User: An exposed leucine sits in a loop of the target, a NUDIX hydrolase from Actinomycetes, with glutamates and prolines around it. I am looking at an 89-residue helical minibinder for this site.

Target sequence: MMLHRKTDELTQWEIPGGKLEPGEEPEQTAVRELREEVGVEVDIERRLGEREFFQGDCRMVYTWFLAAITSGRPEPLEPIHDRLSYHHVAEWADMVDQLSPNSRNFISEVSRGGISL

Starting binder: NRVQREVMRALAESFKELARRQRELMRSGKPKKEIKEELREMMREFVRGTKALLEKYKDELDSSFLRRFYEEHKKLRKAYFREYRKLDQ

How do the two meet?

Advisor: The binder's second and third helices lie against that leucine, Leu77, and a largely acidic surface nearby. All structures and effects here are computed from a predicted interface, not measured.

User: What would you expect from a binder with glutamine in place of Met43 and lysine in place of His73?

Advisor: Expect much weaker binding. Met43 originally rests against the target's Leu77, and His73 against its Pro79. With both mutations, no reliable bound arrangement emerges. Polar replacements may suit those nonpolar partners poorly, but this candidate cannot separate their effects.

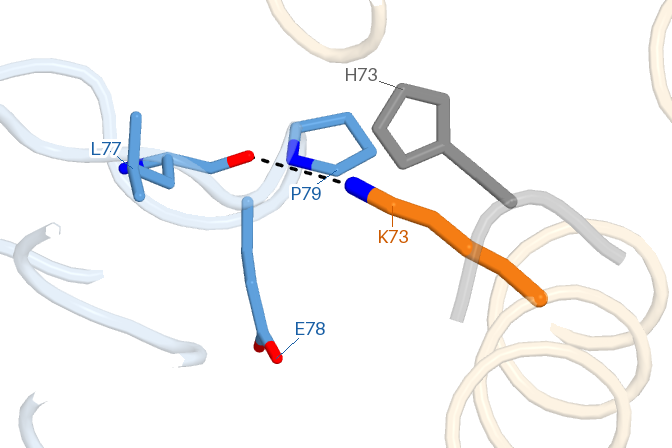
Lysine in place of His73 near the target's Leu77, Glu78 and Pro79, with the old side chain gray, the new one orange and target residues blue. Throughout, dashed lines are the polar contacts of just the one model drawn; the discussion ignores those that don't recur across predictions.

User: Should I expect methionine in place of Tyr84 to boost binding?

Advisor: No, a steep decline is predicted. Tyr84 lies against the target's Arg35 and Glu41, hydrogen bonding to the latter. Methionine has neither ring nor hydroxyl, which may explain why the complex can no longer be modelled with confidence.

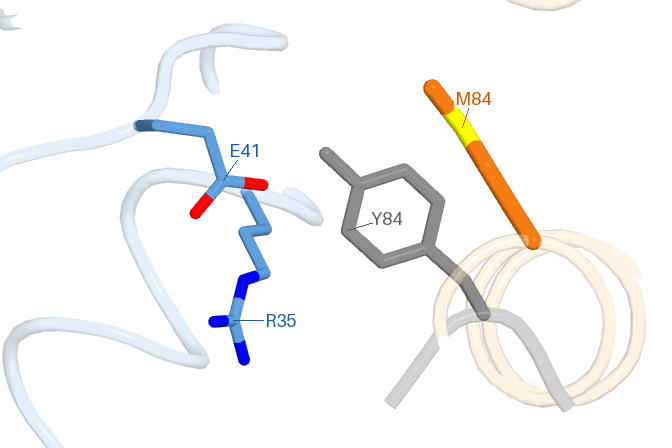
Methionine in place of Tyr84, by the target's Arg35 and Glu41.

User: Weaker or stronger: serine in place of Phe81?

Advisor: Far weaker, by prediction. Phe81 spans the target's Arg35, Glu36 and Leu77. Serine is probably too small and polar to fill that space, and the binder finds no convincing placement.

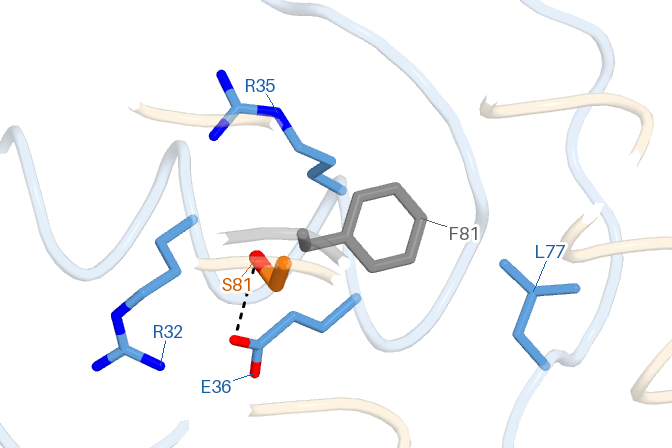
Serine in place of Phe81, by the target's Arg35, Glu36 and Leu77.

User: Summarise the consequence of alanine in place of Val47.

Advisor: Enhanced predicted binding. Alanine still touches the target's Leu77, and the binder gains contacts elsewhere: Arg40 with the target's Val40, Lys51 with its Pro79, and Ser63 with its Asp8. The smaller side chain may let the helices settle closer. This becomes the best design so far.

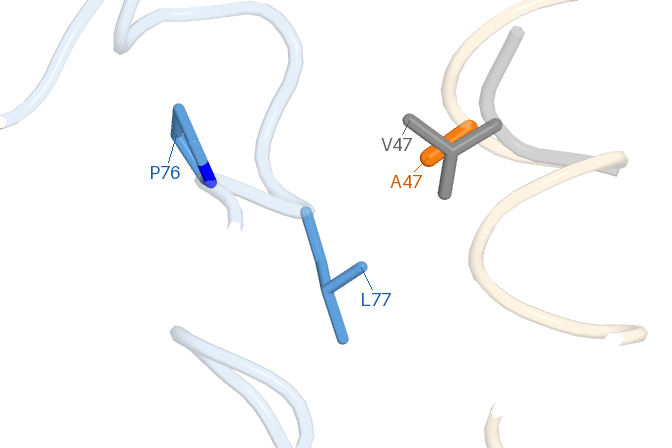
Alanine in place of Val47, by the target's Pro76 and Leu77.

User: Is tyrosine in place of Phe81 better, worse or the same as the best design so far?

Advisor: Much worse, as modelled. The ring keeps the target's Arg35 and Glu36 but loses Leu77, and the binder's Arg40 leaves the target's Gly39. Together with the serine result, this suggests a snug site that favors a ring with no polar tip.

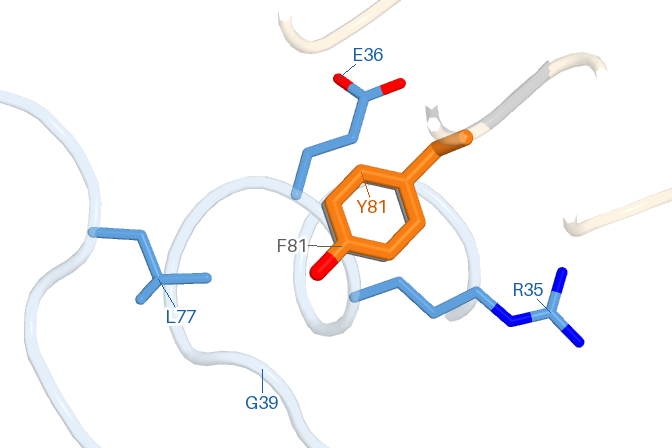
Tyrosine in place of Phe81, by the target's Arg35, Glu36, Gly39 and Leu77.

User: What would you expect from tryptophan in place of His73?

Advisor: Much weaker binding, probably. Histidine touches only the target's Pro79, whereas tryptophan also reaches Leu77 and Glu78. Salt bridges form elsewhere, but the binder's Arg40 again loses the target's Gly39. The larger ring may gain its contacts by nudging the binder out of position.

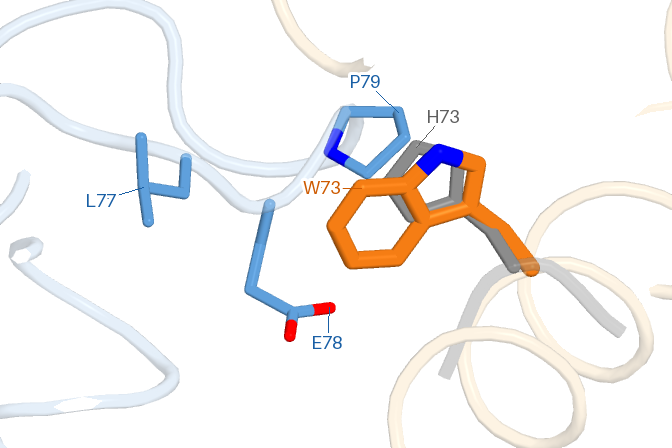
Tryptophan in place of His73, by the target's Leu77, Glu78 and Pro79.

User: Should lysine in place of Leu66 boost binding?

Advisor: Yes, a boost is likely. Leucine has no lasting target contact, while lysine forms a salt bridge with the target's Asp8, against which the binder's Ser63 now also nestles. Pairing with that acid plausibly secures the edge of the interface. The mutation joins Ala47 in the best design so far.

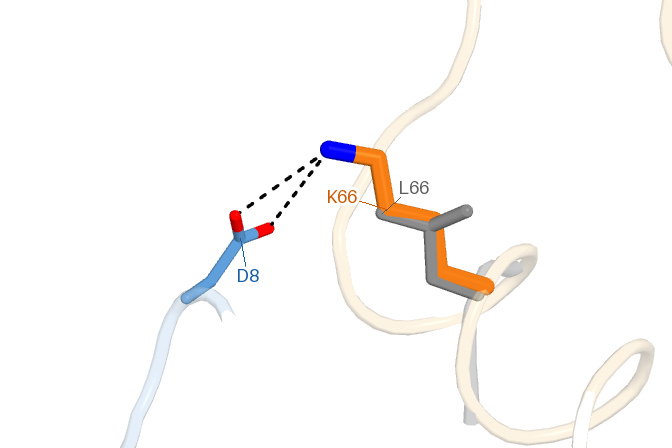
Lysine in place of Leu66, by the target's Asp8.

User: Weaker or stronger: tyrosine in place of Arg40?

Advisor: Weaker, in the prediction. Arginine forms a salt bridge with the target's Glu41 and hydrogen bonds to its Ser71 and Gly39 backbone. Tyrosine lies along the target's Arg35, Gly39, Val40 and Glu41, but hydrogen bonds only to Glu41. A neutral ring apparently cannot replace a charged group serving several partners.

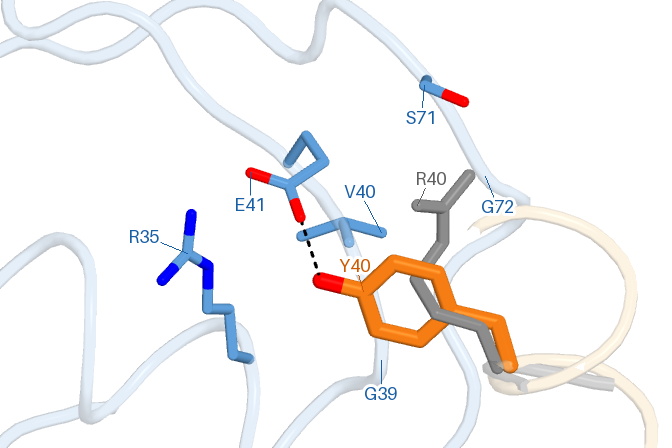
Tyrosine in place of Arg40, by the target's Gly39, Val40, Glu41 and Ser71.

User: Summarise the effect of leucine in place of Met43.

Advisor: Sharply reduced predicted binding. Both side chains touch the target's Leu77, so that contact does not explain it. The binder gains salt bridges elsewhere, but its Arg40 loses the target's Gly39. Perhaps branched leucine fits less easily than flexible methionine.

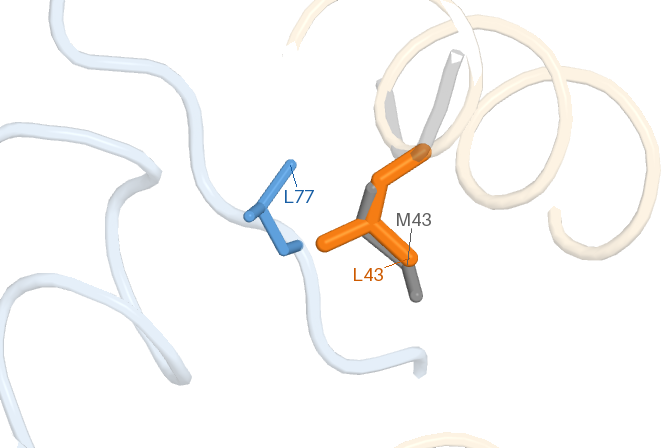
Leucine in place of Met43, by the target's Leu77.

User: Is aspartate in place of Glu60 better, worse or the same?

Advisor: About the same, as computed. Neither residue keeps contact with the target, and the charge is unchanged. The mutation is not kept.

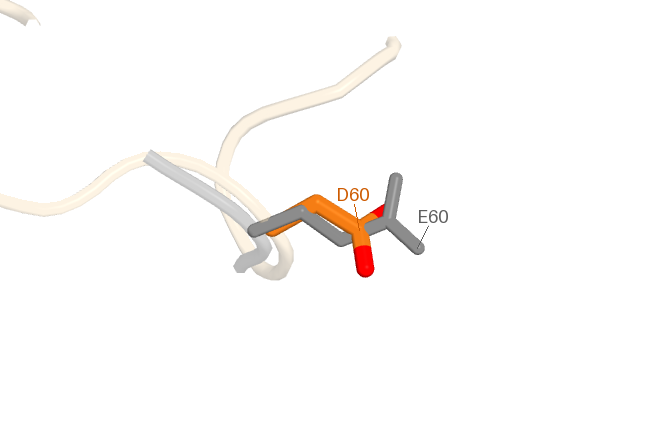
Aspartate in place of Glu60, with no target residue near enough to draw.

User: What would you expect from glutamate in place of the binder's Lys33?

Advisor: Expect roughly unchanged binding. Neither side chain engages the target. The binder's Arg40 does lose its hydrogen bond to the target's Gly39, so that loss alone seems tolerable. Lys33 stays.

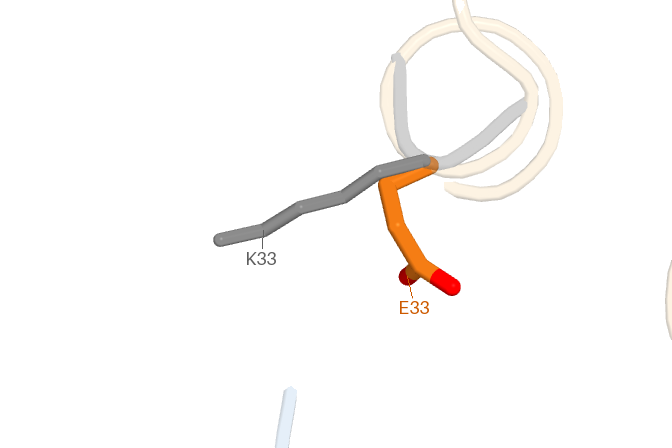
Glutamate in place of the binder's Lys33, with no target residue near enough to draw.

User: Should tyrosine in place of Lys51 boost binding?

Advisor: No, expect a large decline. Lysine hydrogen bonds to the backbone of the target's Pro76 and His81 and touches Pro79. Tyrosine keeps these and adds contacts with the target's Glu78, so the contacts leave the drop unexplained. Losing a positive charge beside an acidic loop is one possibility.

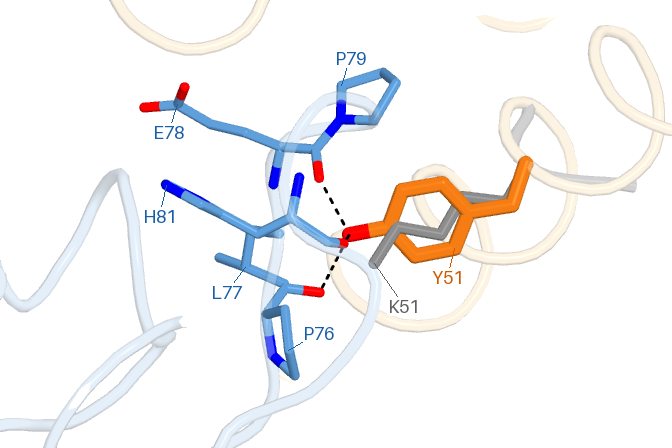
Tyrosine in place of Lys51, by the target's Pro76, Glu78, Pro79 and His81.

User: Weaker or stronger: tyrosine in place of Arg44?

Advisor: Predicted to be weaker. Like arginine, tyrosine hydrogen bonds to the backbone of the target's Gly39 and Arg73 and touches Glu75. It also presses against the target's Gly39 and Leu77, while the binder's Arg40 loses the target's Val40. The rigid ring may crowd its neighbors.

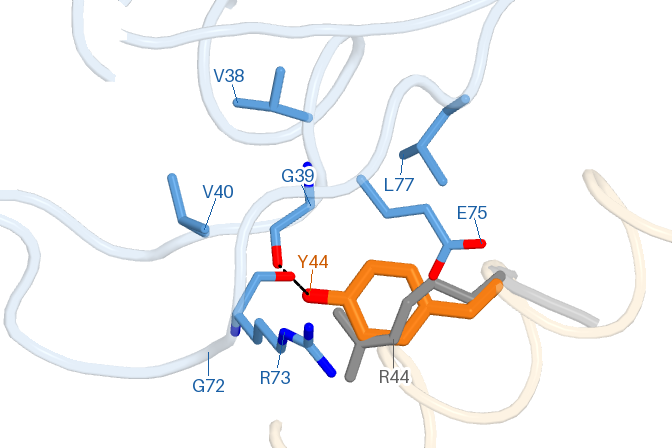
Tyrosine in place of Arg44, by the target's Gly39, Arg73, Glu75 and Leu77.

User: Summarise the consequence of tyrosine in place of Arg85.

Advisor: Greatly reduced binding is predicted. Arginine sits near the target's like-charged Arg32. Tyrosine removes that repulsion, leans on the target's Arg32 and Arg35, and hydrogen bonds to its Glu36. However, the binder's Arg40 loses contacts with the target's Gly39 and Ser71, suggesting that the local gain disturbs the wider fit.

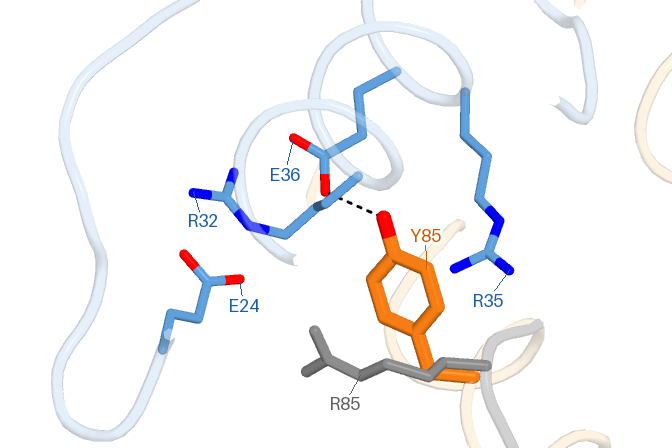
Tyrosine in place of Arg85, by the target's Arg32, Arg35 and Glu36.

User: Is methionine in place of Arg44, together with tyrosine in place of Phe81, better, worse or the same?

Advisor: Far worse, by prediction. Methionine touches the target's Gly39 and Leu77 but gives up arginine's backbone hydrogen bonds. Tyrosine gains one to the target's Arg35 backbone and again loses Leu77. It fared badly alone in an earlier candidate, so it may suffice to explain this; methionine's share is unknown.

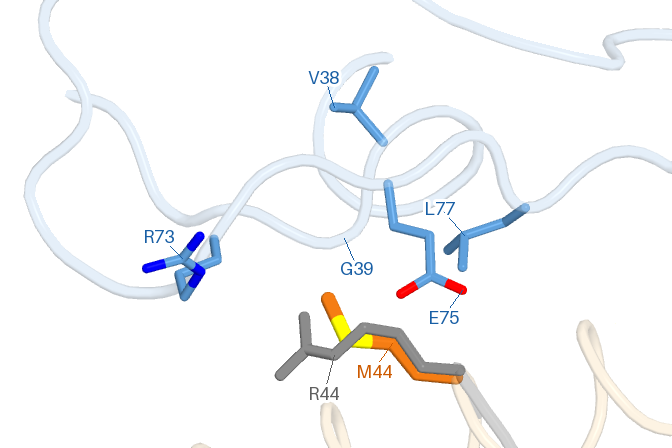
Methionine in place of Arg44, by the target's Gly39, Arg73, Glu75 and Leu77.

User: What would you expect from glutamine in place of the binder's Arg77?

Advisor: Expect little change in binding. Glutamine keeps the hydrogen bond to the target's Glu36 backbone, but gives up contact with its Leu77 and a salt bridge with its Glu78. That bridge seems dispensable. The mutation is not carried forward.

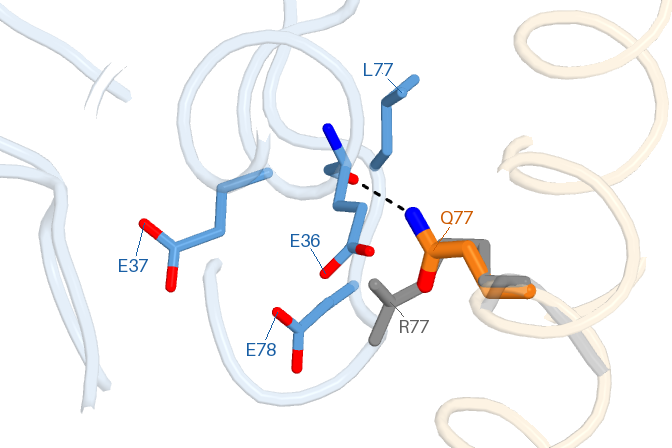
Glutamine in place of the binder's Arg77, by the target's Glu36, Leu77 and Glu78.

User: Should lysine in place of the binder's Glu24, with threonine in place of its Arg77, boost binding?

Advisor: Yes, a boost is predicted, and both enter the best design so far. Position 24, on the first helix, has no persistent target contact before or after. Threonine trades arginine's contacts for a simple touch on the target's Glu36, and the binder's Met43 leaves the target's Leu77. These contacts do not explain the gain. Removing an acid may suit this negative surface, or a shorter side chain may fit better, but neither mutation is tested alone.

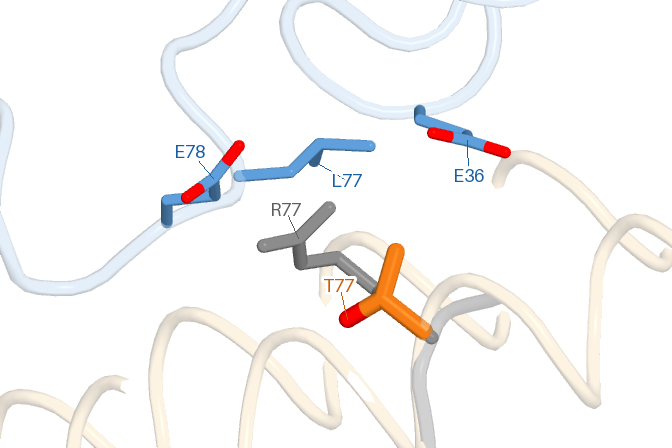
Threonine in place of the binder's Arg77, by the target's Glu36, Leu77 and Glu78.

User: Weaker or stronger: alanine in place of Arg44?

Advisor: Neither, as modelled. Alanine loses the backbone hydrogen bonds to the target's Gly39 and Arg73 and only grazes its Glu75 and Leu77. The binder's Arg48 moves against that Glu75, perhaps compensating. This position apparently tolerates a small residue better than tyrosine. Arg44 stays.

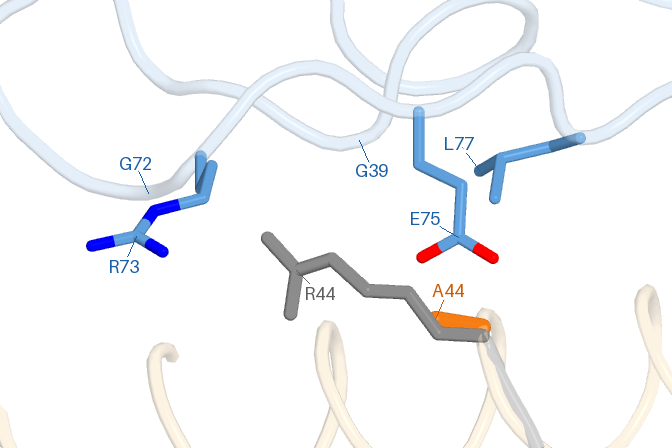
Alanine in place of Arg44, by the target's Gly39, Arg73, Glu75 and Leu77.

User: Which design is best overall?

Advisor: The one with alanine in place of Val47, lysine in place of Leu66, lysine in place of Glu24 and threonine in place of Arg77. It is predicted to bind far better than the start, with a confidently modelled interface.

Final binder: NRVQREVMRALAESFKELARRQRKLMRSGKPKKEIKEELREMMREFARGTKALLEKYKDELDSSFKRRFYEEHKKLTKAYFREYRKLDQ

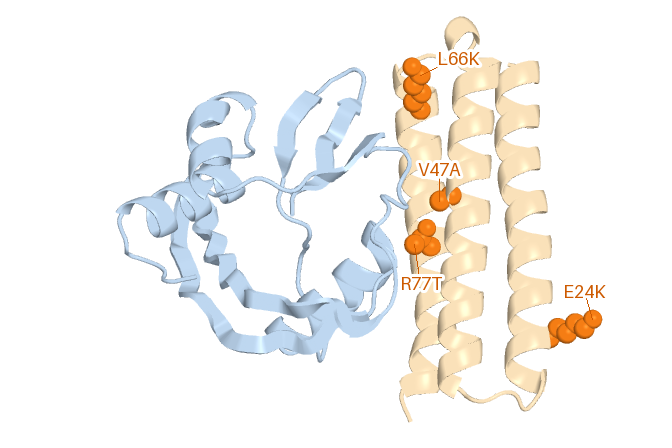
The final complex, with the target pale blue, the binder pale orange and side chains that differ from the start as orange spheres.

User: What does this target want from a binder?

Advisor: The predictions favor a close nonpolar fit around the target's Leu77, with phenylalanine at binder position 81, small alanine at 47 and methionine retained at 43. Around that, they favor the binder's Tyr84 and Arg40 at the target's Glu41, Lys66 at its Asp8, and Lys51 and His73 along its Pro79 loop. Binder positions 33 and 60 tolerate the changes tried, and neither 44 nor 77 appears to need arginine.

They disfavor serine or tyrosine at binder position 81, methionine at 84, leucine at 43, tryptophan at 73, and tyrosine at 40, 44, 51 or 85. Bulky rings often add local contacts here while lowering predicted binding, so the fit of the whole interface seems to matter more than extra touching at one spot.